# Mutating an antibody Fv against an HPt domain from Rhodovarius crocodyli

The surface this antibody Fv covered was mostly helical, with a few loop residues alongside. It belongs to an HPt domain-containing protein from Rhodovarius crocodyli, and the sequence used may be just one domain of it. All structures and binding effects here came from a prediction model, not from lab measurements.

Target sequence: MTRAYEAIDKIRSEVSTDYAGHQPSAVELSRLRSSLHALRGAASHVSDALPLSHCTPELLQAEGTILLAATAEVQAFRRRHPLGRRAA

Starting Fv: VH: EVQLQESGPSLVKPSQTLSLTCSVTGVSIKFLLGNWIRKFPGNKFEYMGYIFIGNITYYNPSLKSRISFTRDTSKNQFYLKLNSVTTEDTATYYCAIGENKIWGAGTTVTVSS VL: DVVMTQSPVSLPVSLGDQASISCRSSQSVLGNNGNNLLHWFLQKPGQSPKLLIYKASNRNSGVPDRFSGSGSGTDFTFKISRVEAEDLGVYFCFQYLHLPPTFGGGTKLEIK

Backbone model:
Amino acid sequence: MTRAYEAIDKIRSEVSTDYAGHQPSAVELSRLRSSLHALRGAASHVSDALPLSHCTPELLQAEGTILLAATAEVQAFRRRHPLGRRAA
Amino acid sequence: EVQLQESGPSLVKPSQTLSLTCSVTGVSIKFLLGNWIRKFPGNKFEYMGYIFIGNITYYNPSLKSRISFTRDTSKNQFYLKLNSVTTEDTATYYCAIGENKIWGAGTTVTVSS
Amino acid sequence: DVVMTQSPVSLPVSLGDQASISCRSSQSVLGNNGNNLLHWFLQKPGQSPKLLIYKASNRNSGVPDRFSGSGSGTDFTFKISRVEAEDLGVYFCFQYLHLPPTFGGGTKLEIK
Repeated sequence: MTRAYEAIDKIRSEVSTDYAGHQPSAVELSRLRSSLHALRGAASHVSDALPLSHCTPELLQAEGTILLAATAEVQAFRRRHPLGRRAA
Repeated sequence: EVQLQESGPSLVKPSQTLSLTCSVTGVSIKFLLGNWIRKFPGNKFEYMGYIFIGNITYYNPSLKSRISFTRDTSKNQFYLKLNSVTTEDTATYYCAIGENKIWGAGTTVTVSS
Repeated sequence: DVVMTQSPVSLPVSLGDQASISCRSSQSVLGNNGNNLLHWFLQKPGQSPKLLIYKASNRNSGVPDRFSGSGSGTDFTFKISRVEAEDLGVYFCFQYLHLPPTFGGGTKLEIK
């Protein structure tokens, strides 16, 4: 039962680790971190409000939209700044 | 440095539509809540609503039939329309981003014949 | 709507005094994850509101440590340990757990 804000925290940690000291991406990484910080805040707010039952379907939809946006931003960033063959 | 600036008319006639723009510099609005708040004469605040990613919007039920929000992330702007204004809509209008973390300077709108 | 009641409405102080402002909500603002979704703002004359305390007890970046917030659920307190001239203005609490989000009526901090 991983909430979107928890998943976003994992994503933030992974991208920061993978790109630590990577100069060609430093400016865009800073922008990505700002975007993920904003999405994490919204996800945390949604998670706090979930038991207020009259808006639960809308809140679950919002949570899904937020997580999808965070995932998409990281995927796009990684495509612009490939780190070569990580499996090697 | 993050800055927000409201723009629009300072005087609107009753029954007309009030349109305001929030212009944001220093941070992208793409993944931030865009909020509208107004302060009436007498220091009473009213939260008007927000616009966010996708089609996610919230409108205060007190305004729901009259208010709409849009945004343009390429211009880093978000917008308020308030239809059918009356003198009771006279207020200072603020935009804010995030959970009301950073506010614009505000724009005073008078509704008068 | 959740009613946010601040007291006092006016708080006259001398510079260097401690100031204390109460905010009470008609419903709990404690969220599911244990966050109190309550902010404290200062609006100085002629200026926009500035966020001082977020989630009841956390100082915003750049806010001096003489400002503090405490409380949970329905009862919240904002304190200034030593009032300075730059602290004068109107303080507002704001809850954003319940829709619509709502503000307190304000507390004017002024010199005696």

Numbering runs sequentially along each chain rather than following an antibody scheme. Binder residues are labelled heavy or light. In each round, a script mutated the best design so far, the incumbent, and the variant was compared with it.

## Round 1: heavy E99G

Heavy E99, in CDR-H3, only grazed target G41, A42 and H45. The calculation strongly disfavored glycine there, and the variant had no reliable docked position. Such faint contacts don't explain the drop. The glutamate may have supported the loop's shape, which a flexible glycine could loosen.

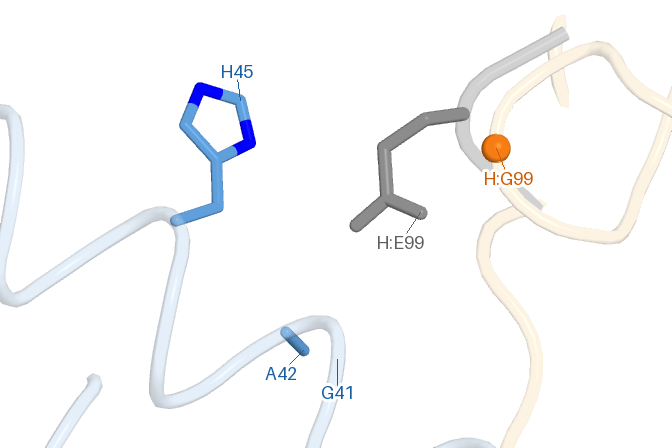
Heavy E99G laid onto the earlier design's pose near target G41, A42 and H45, with the old side chain gray, the new one orange and target residues blue. Here and below, any dashes link polar atoms that lie close in one sampled model; some don't hold up in repeat predictions, and the text doesn't count them.

## Round 2: heavy E99A, light N35L

This time alanine replaced heavy E99, while leucine replaced light N35, which had hydrogen-bonded to and rested against target D48. By the model, the pair was far less likely to bind, and again no trustworthy complex emerged. Leucine's side chain cannot hydrogen-bond to an aspartate, but either mutation could have been responsible.

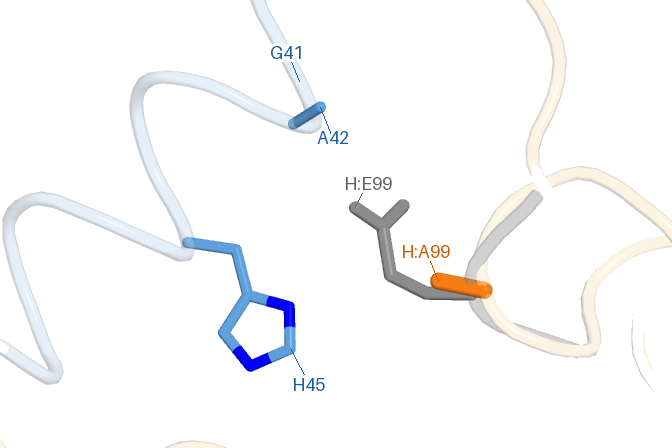
Heavy E99A overlaid on the earlier pose, beside target G41, A42 and H45.

## Round 3: heavy L32T/E99I, light N35L

Heavy L32 had leaned on target A38, heavy E99 had brushed target G41, A42 and H45, and light N35 had bonded to target D48. Changing all three was predicted to weaken binding greatly, leaving the docking uncertain. Glycine, alanine and isoleucine all lack a polar side chain, so position 99 may have needed one, although only glycine was tested alone.

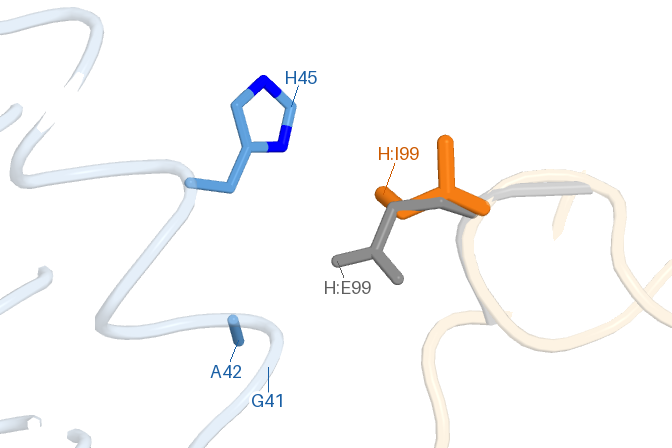
Heavy E99I overlaid on the earlier pose, beside target G41, A42 and H45.

## Round 4: heavy F31V, light L37Y

Heavy F31, in CDR-H1, lay across target S35, L39, A69 and E73, while light L37 sat against target D48. The combination was heavily disfavored by the calculation, which could not place the Fv with confidence. Valine may have been too short to span that patch, or tyrosine too bulky for its slot. The starting design remained the incumbent.

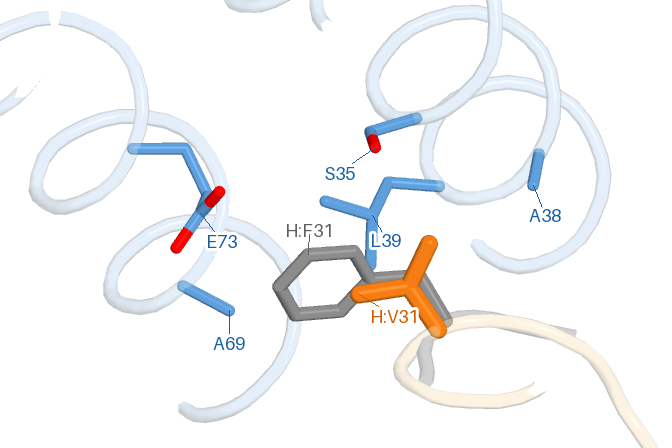
Heavy F31V overlaid on the earlier pose, with target S35, A38, L39, A69 and E73.

## Round 5: light N33L

Light N33, in CDR-L1, touched target Y5, hydrogen-bonded to target S47 and made a backbone hydrogen bond to target D48. Leucine was predicted to strengthen binding, and this variant became the incumbent.

The bond to S47 disappeared, but the backbone bond survived, and the leucine nestled against target Y5, S44, S47 and D48. Broader packing probably outweighed a hydrogen bond that water could also supply. Even a polar-looking patch offers carbon surfaces, such as a tyrosine ring, for a nonpolar side chain to cover.

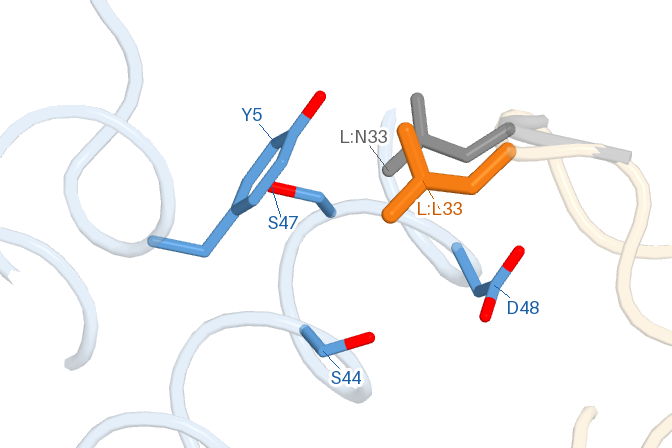
Light N33L among target Y5, S44, S47 and D48.

## Round 6: heavy L33Y, light L99H

Neither heavy L33 nor light L99, in CDR-L3, had held a steady contact with the target. With both mutated, the Fv was more likely to bind, by the model, and both changes were carried forward.

Heavy Y33 reached target A42, light H99 just brushed target T56, and heavy I56 picked up target Q61. Alanine's small side chain leaves room for a ring to approach the helix, making the tyrosine a plausible contributor, though neither mutation was tested separately.

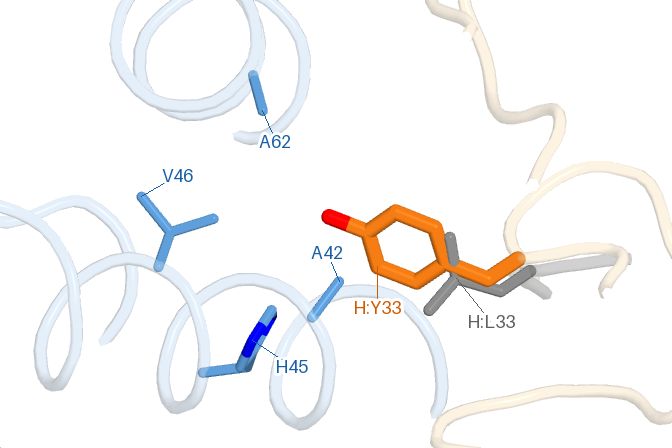
Heavy L33Y near target A42, H45, V46 and A62.

## Round 7: light N32W

Light N32 rested on target D48 and P51 and made backbone hydrogen bonds with D48. Tryptophan left predicted binding essentially unchanged, so the incumbent stayed. The same contacts persisted, and light L97 gained one with target L52. Main-chain bonds can survive a side-chain swap, which may explain why such a large ring was tolerated.

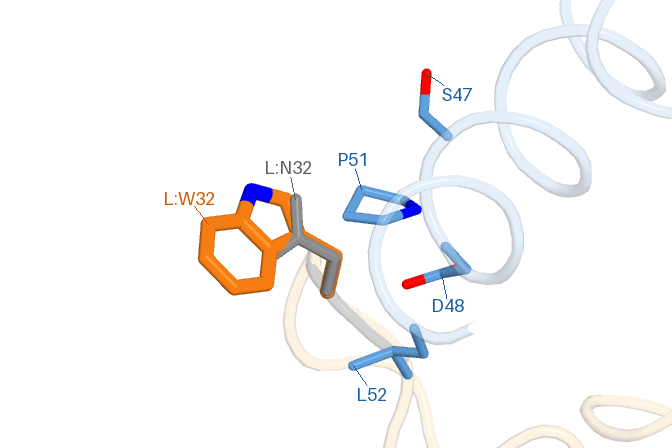
Light N32W beside target S47, D48, P51 and L52.

## Round 8: heavy I56T, light L33Q/G34N

Heavy I56, in CDR-H2, covered target E58, Q61, A62 and T65. Light L33 filled the patch around target Y5, and light G34 barely reached target D48. The calculation disfavored this more polar trio.

Heavy T56 and light N34 made no lasting contact. Light Q33 hydrogen-bonded to target Y5 and S47, and light K55 formed a salt bridge with target D48, but light Y96 lost its backbone bond to target H45. The new polar contacts apparently did not repay the packing and backbone bonds given up.

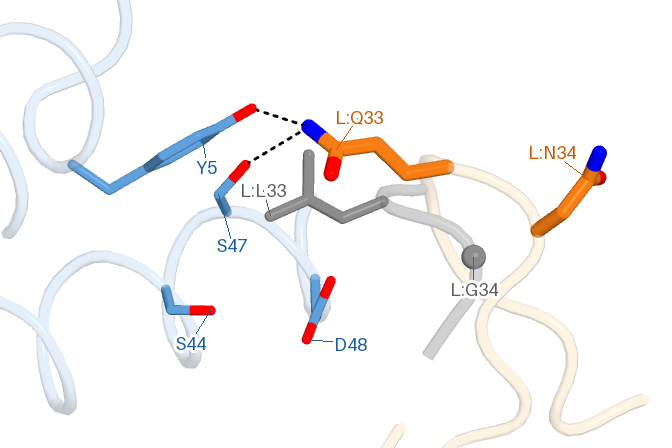
Light L33Q/G34N near target Y5, S44, S47 and D48.

## Round 9: heavy I53N, light L97F

Heavy I53 lay against target T65 and I66, and light L97 against target A49. These mutations were predicted to weaken binding substantially.

Light F97 added target P51 to its reach, but heavy N53 only skimmed T65. Heavy I56 also let go of target Q61, and the bond from light Y96 to target H45 was lost. Asparagine probably suited the nonpolar I66 poorly, though the larger phenylalanine could also have disturbed the fit.

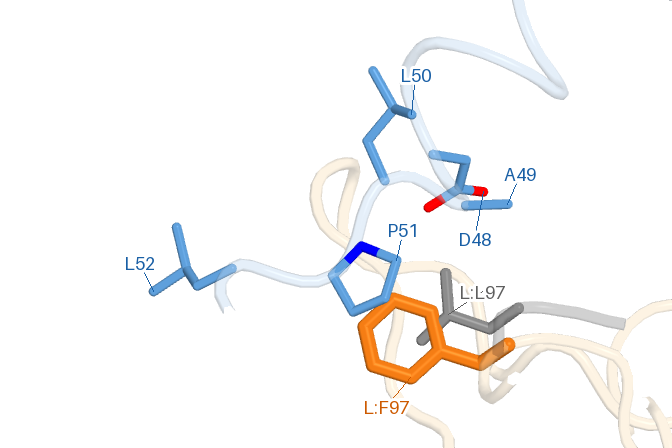
Light L97F beside target D48, A49, L50, P51 and L52.

## Round 10: heavy Y58N, light N32G/L33N

Heavy Y58 touched target E58, light N32 touched target D48 and P51, and light L33 covered the target Y5 patch. By the model, the triple mutant was less likely to bind.

Heavy N58 barely met the target, and light G32 kept only its main-chain pairing with D48. The restored light N33 hydrogen-bonded to target S47 and D48 in place of leucine's packing. That trade fit round 5 in reverse, although all three positions lost packing.

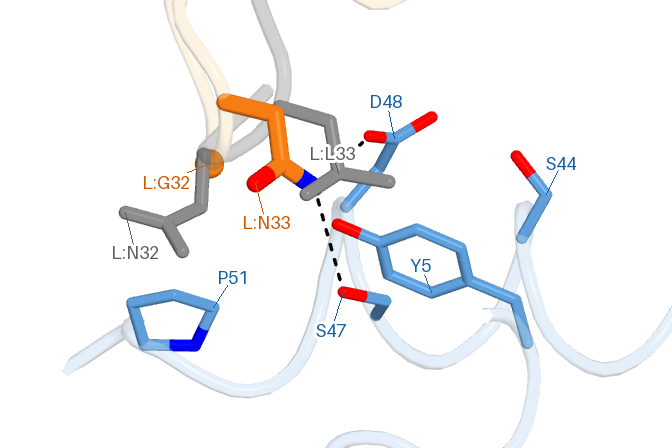
Light N32G/L33N near target Y5, S44, S47, D48 and P51.

## Round 11: heavy F31Q

Here the heavy F31 ring, spanning target S35, L39, A69 and E73, was the only thing changed. Glutamine was disfavored by the calculation. It still touched L39 and hydrogen-bonded to E73, but no longer covered S35 or A69. New hydrogen bonds from heavy Y33 and E99 did not make up the difference, suggesting that broad nonpolar coverage mattered more here.

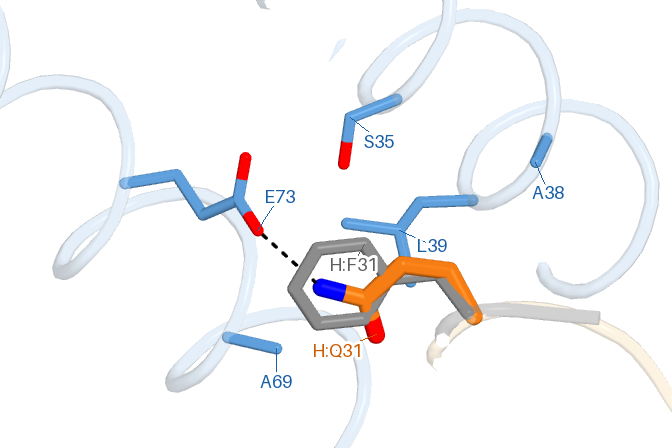
Heavy F31Q among target S35, A38, L39, A69 and E73.

## Round 12: light L33M/L37F

Light L33 sat on target Y5, S44, S47 and D48, and light L37 on D48 alone. The model judged this variant much less likely to bind.

Light M33 kept most of leucine's contacts, missing S44. Light F37 spread onto target H45 and A49, while light Y96 lost its backbone bond to H45. The ring may have crowded this spot, consistent with the tyrosine in round 4, but neither aromatic was tried alone.

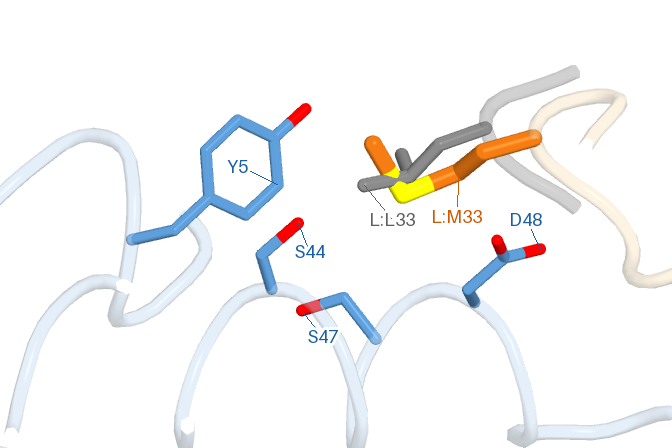
Light L33M among target Y5, S44, S47 and D48.

## Round 13: heavy F31A/E99Y

This round paired heavy F31, on the patch around target L39, with heavy E99, which skimmed target G41, A42 and H45. Together the mutations were predicted to weaken binding.

Heavy A31 held only L39, and heavy Y99 settled against H45. The salt bridge from heavy K30 to target E73 vanished, as did heavy I53's contact with target I66. Removing the phenylalanine ring may have loosened its surroundings, but the tyrosine's share was unclear.

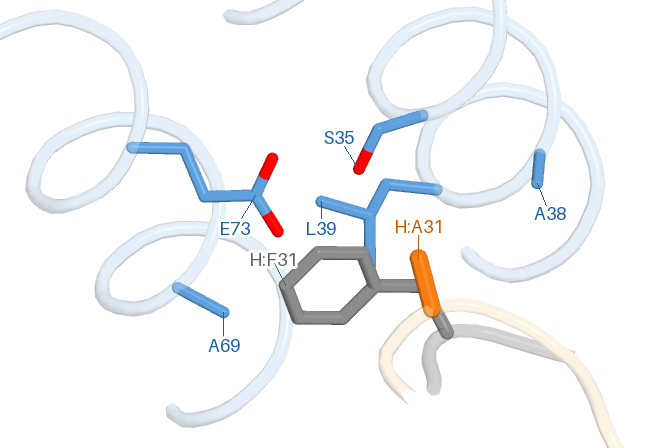
Heavy F31A with target S35, A38, L39, A69 and E73.

## Round 14: heavy Y50L/T57E, light N32W

Heavy Y50 and T57, both in CDR-H2, only grazed target E58, while light N32 sat on target D48 and P51. The calculation favored this combination, which became the new incumbent.

Heavy L50 had no steady contact, heavy E57 still barely touched E58, and light W32 kept the asparagine's contacts. The gains appeared elsewhere: heavy Y33 packed against and hydrogen-bonded to target H45, and heavy E99 closed onto target G41. Since light N32W alone had been neutral, the heavy mutations may have let nearby side chains settle better, but the mutated residues' own contacts don't explain the result.

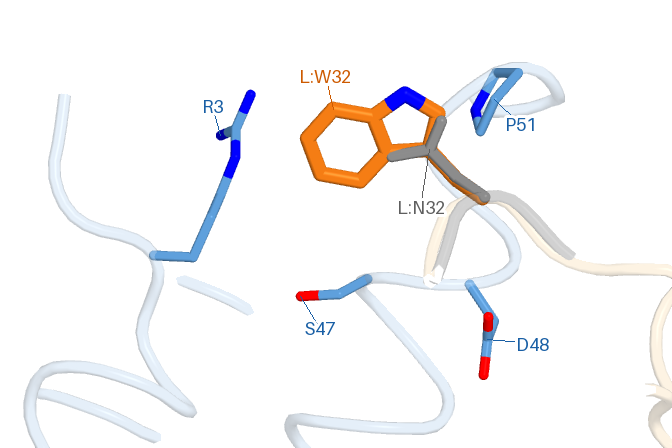
Light N32W near target R3, S47, D48 and P51.

## Round 15: heavy F31G

Heavy F31 still bridged target S35, L39, A69 and E73. Removing its side chain entirely was predicted to weaken binding sharply. Glycine barely reached target A38 and L39, and heavy E99 lost its packing on target G41. Every replacement tried at position 31 was smaller and nonaromatic, so a need for the ring's broad surface would fit them all.

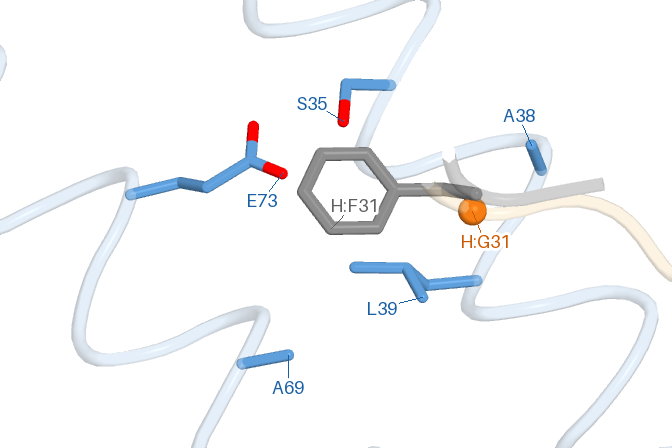
Heavy F31G with target S35, A38, L39, A69 and E73.

## Round 16: heavy L32A/Y33V, light L33R

Heavy L32 touched target A38, heavy Y33 engaged target A42 and H45, and light L33 covered the target Y5 patch. This set was strongly disfavored by the calculation.

Both shortened heavy residues lost steady contact. Light R33 touched Y5, hydrogen-bonded to target S44 and S47, and formed a salt bridge with target D48, yet light W32 and Y96 each lost a backbone bond. The attractive charge pairing apparently could not offset the losses around it.

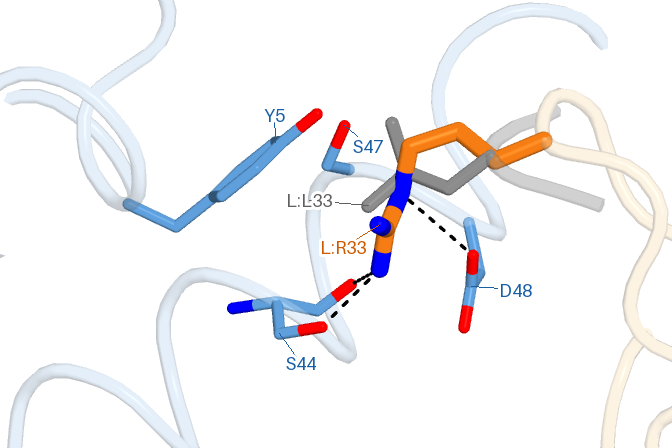
Light L33R among target Y5, S44, S47 and D48.

## The final design and what the target wants

The round 14 incumbent was the best overall, carrying heavy L33Y/Y50L/T57E and light N32W/N33L/L99H. By the model, it was far more likely to bind than the starting Fv, and its interface was predicted with confidence.

Final Fv: VH: EVQLQESGPSLVKPSQTLSLTCSVTGVSIKFLYGNWIRKFPGNKFEYMGLIFIGNIEYYNPSLKSRISFTRDTSKNQFYLKLNSVTTEDTATYYCAIGENKIWGAGTTVTVSS VL: DVVMTQSPVSLPVSLGDQASISCRSSQSVLGWLGNNLLHWFLQKPGQSPKLLIYKASNRNSGVPDRFSGSGSGTDFTFKISRVEAEDLGVYFCFQYLHHPPTFGGGTKLEIK

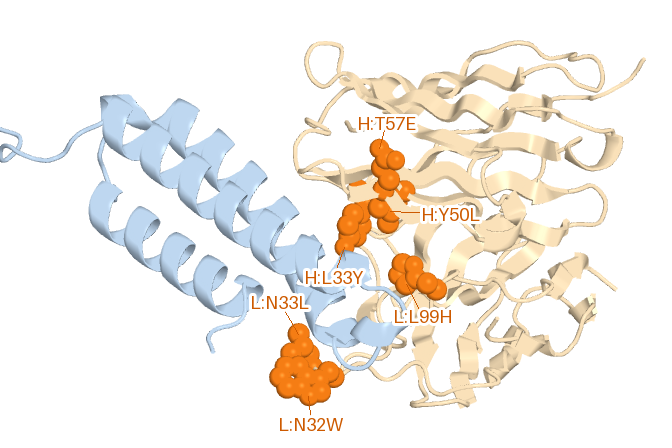
The whole final complex, with the target pale blue, the binder pale orange and side chains that differ from the start as orange spheres.

The predictions favored close packing on this target's helices. The clearest preferences, each backed by single mutations, were phenylalanine at heavy 31 across target S35, L39, A69 and E73, leucine at light 33 beside target Y5, and glutamate rather than glycine at heavy 99.

Evidence from combined mutations supported tyrosine at heavy 33 against target A42 and H45, leucine at heavy 32 on target A38, and isoleucines at heavy 53 and 56 along target Q61 to I66. The best design also kept a few polar anchors: heavy K30 to target E73, light N35 and the light 32 and 33 backbone to target D48, and light Y96 to target H45. Light 32 accepted either asparagine or tryptophan.

The calculation generally disfavored shrinking the packing residues or trading them for polar ones, even when new hydrogen bonds or salt bridges appeared. Aromatics at light 37 or 97 are also best avoided, though they were only seen alongside other mutations.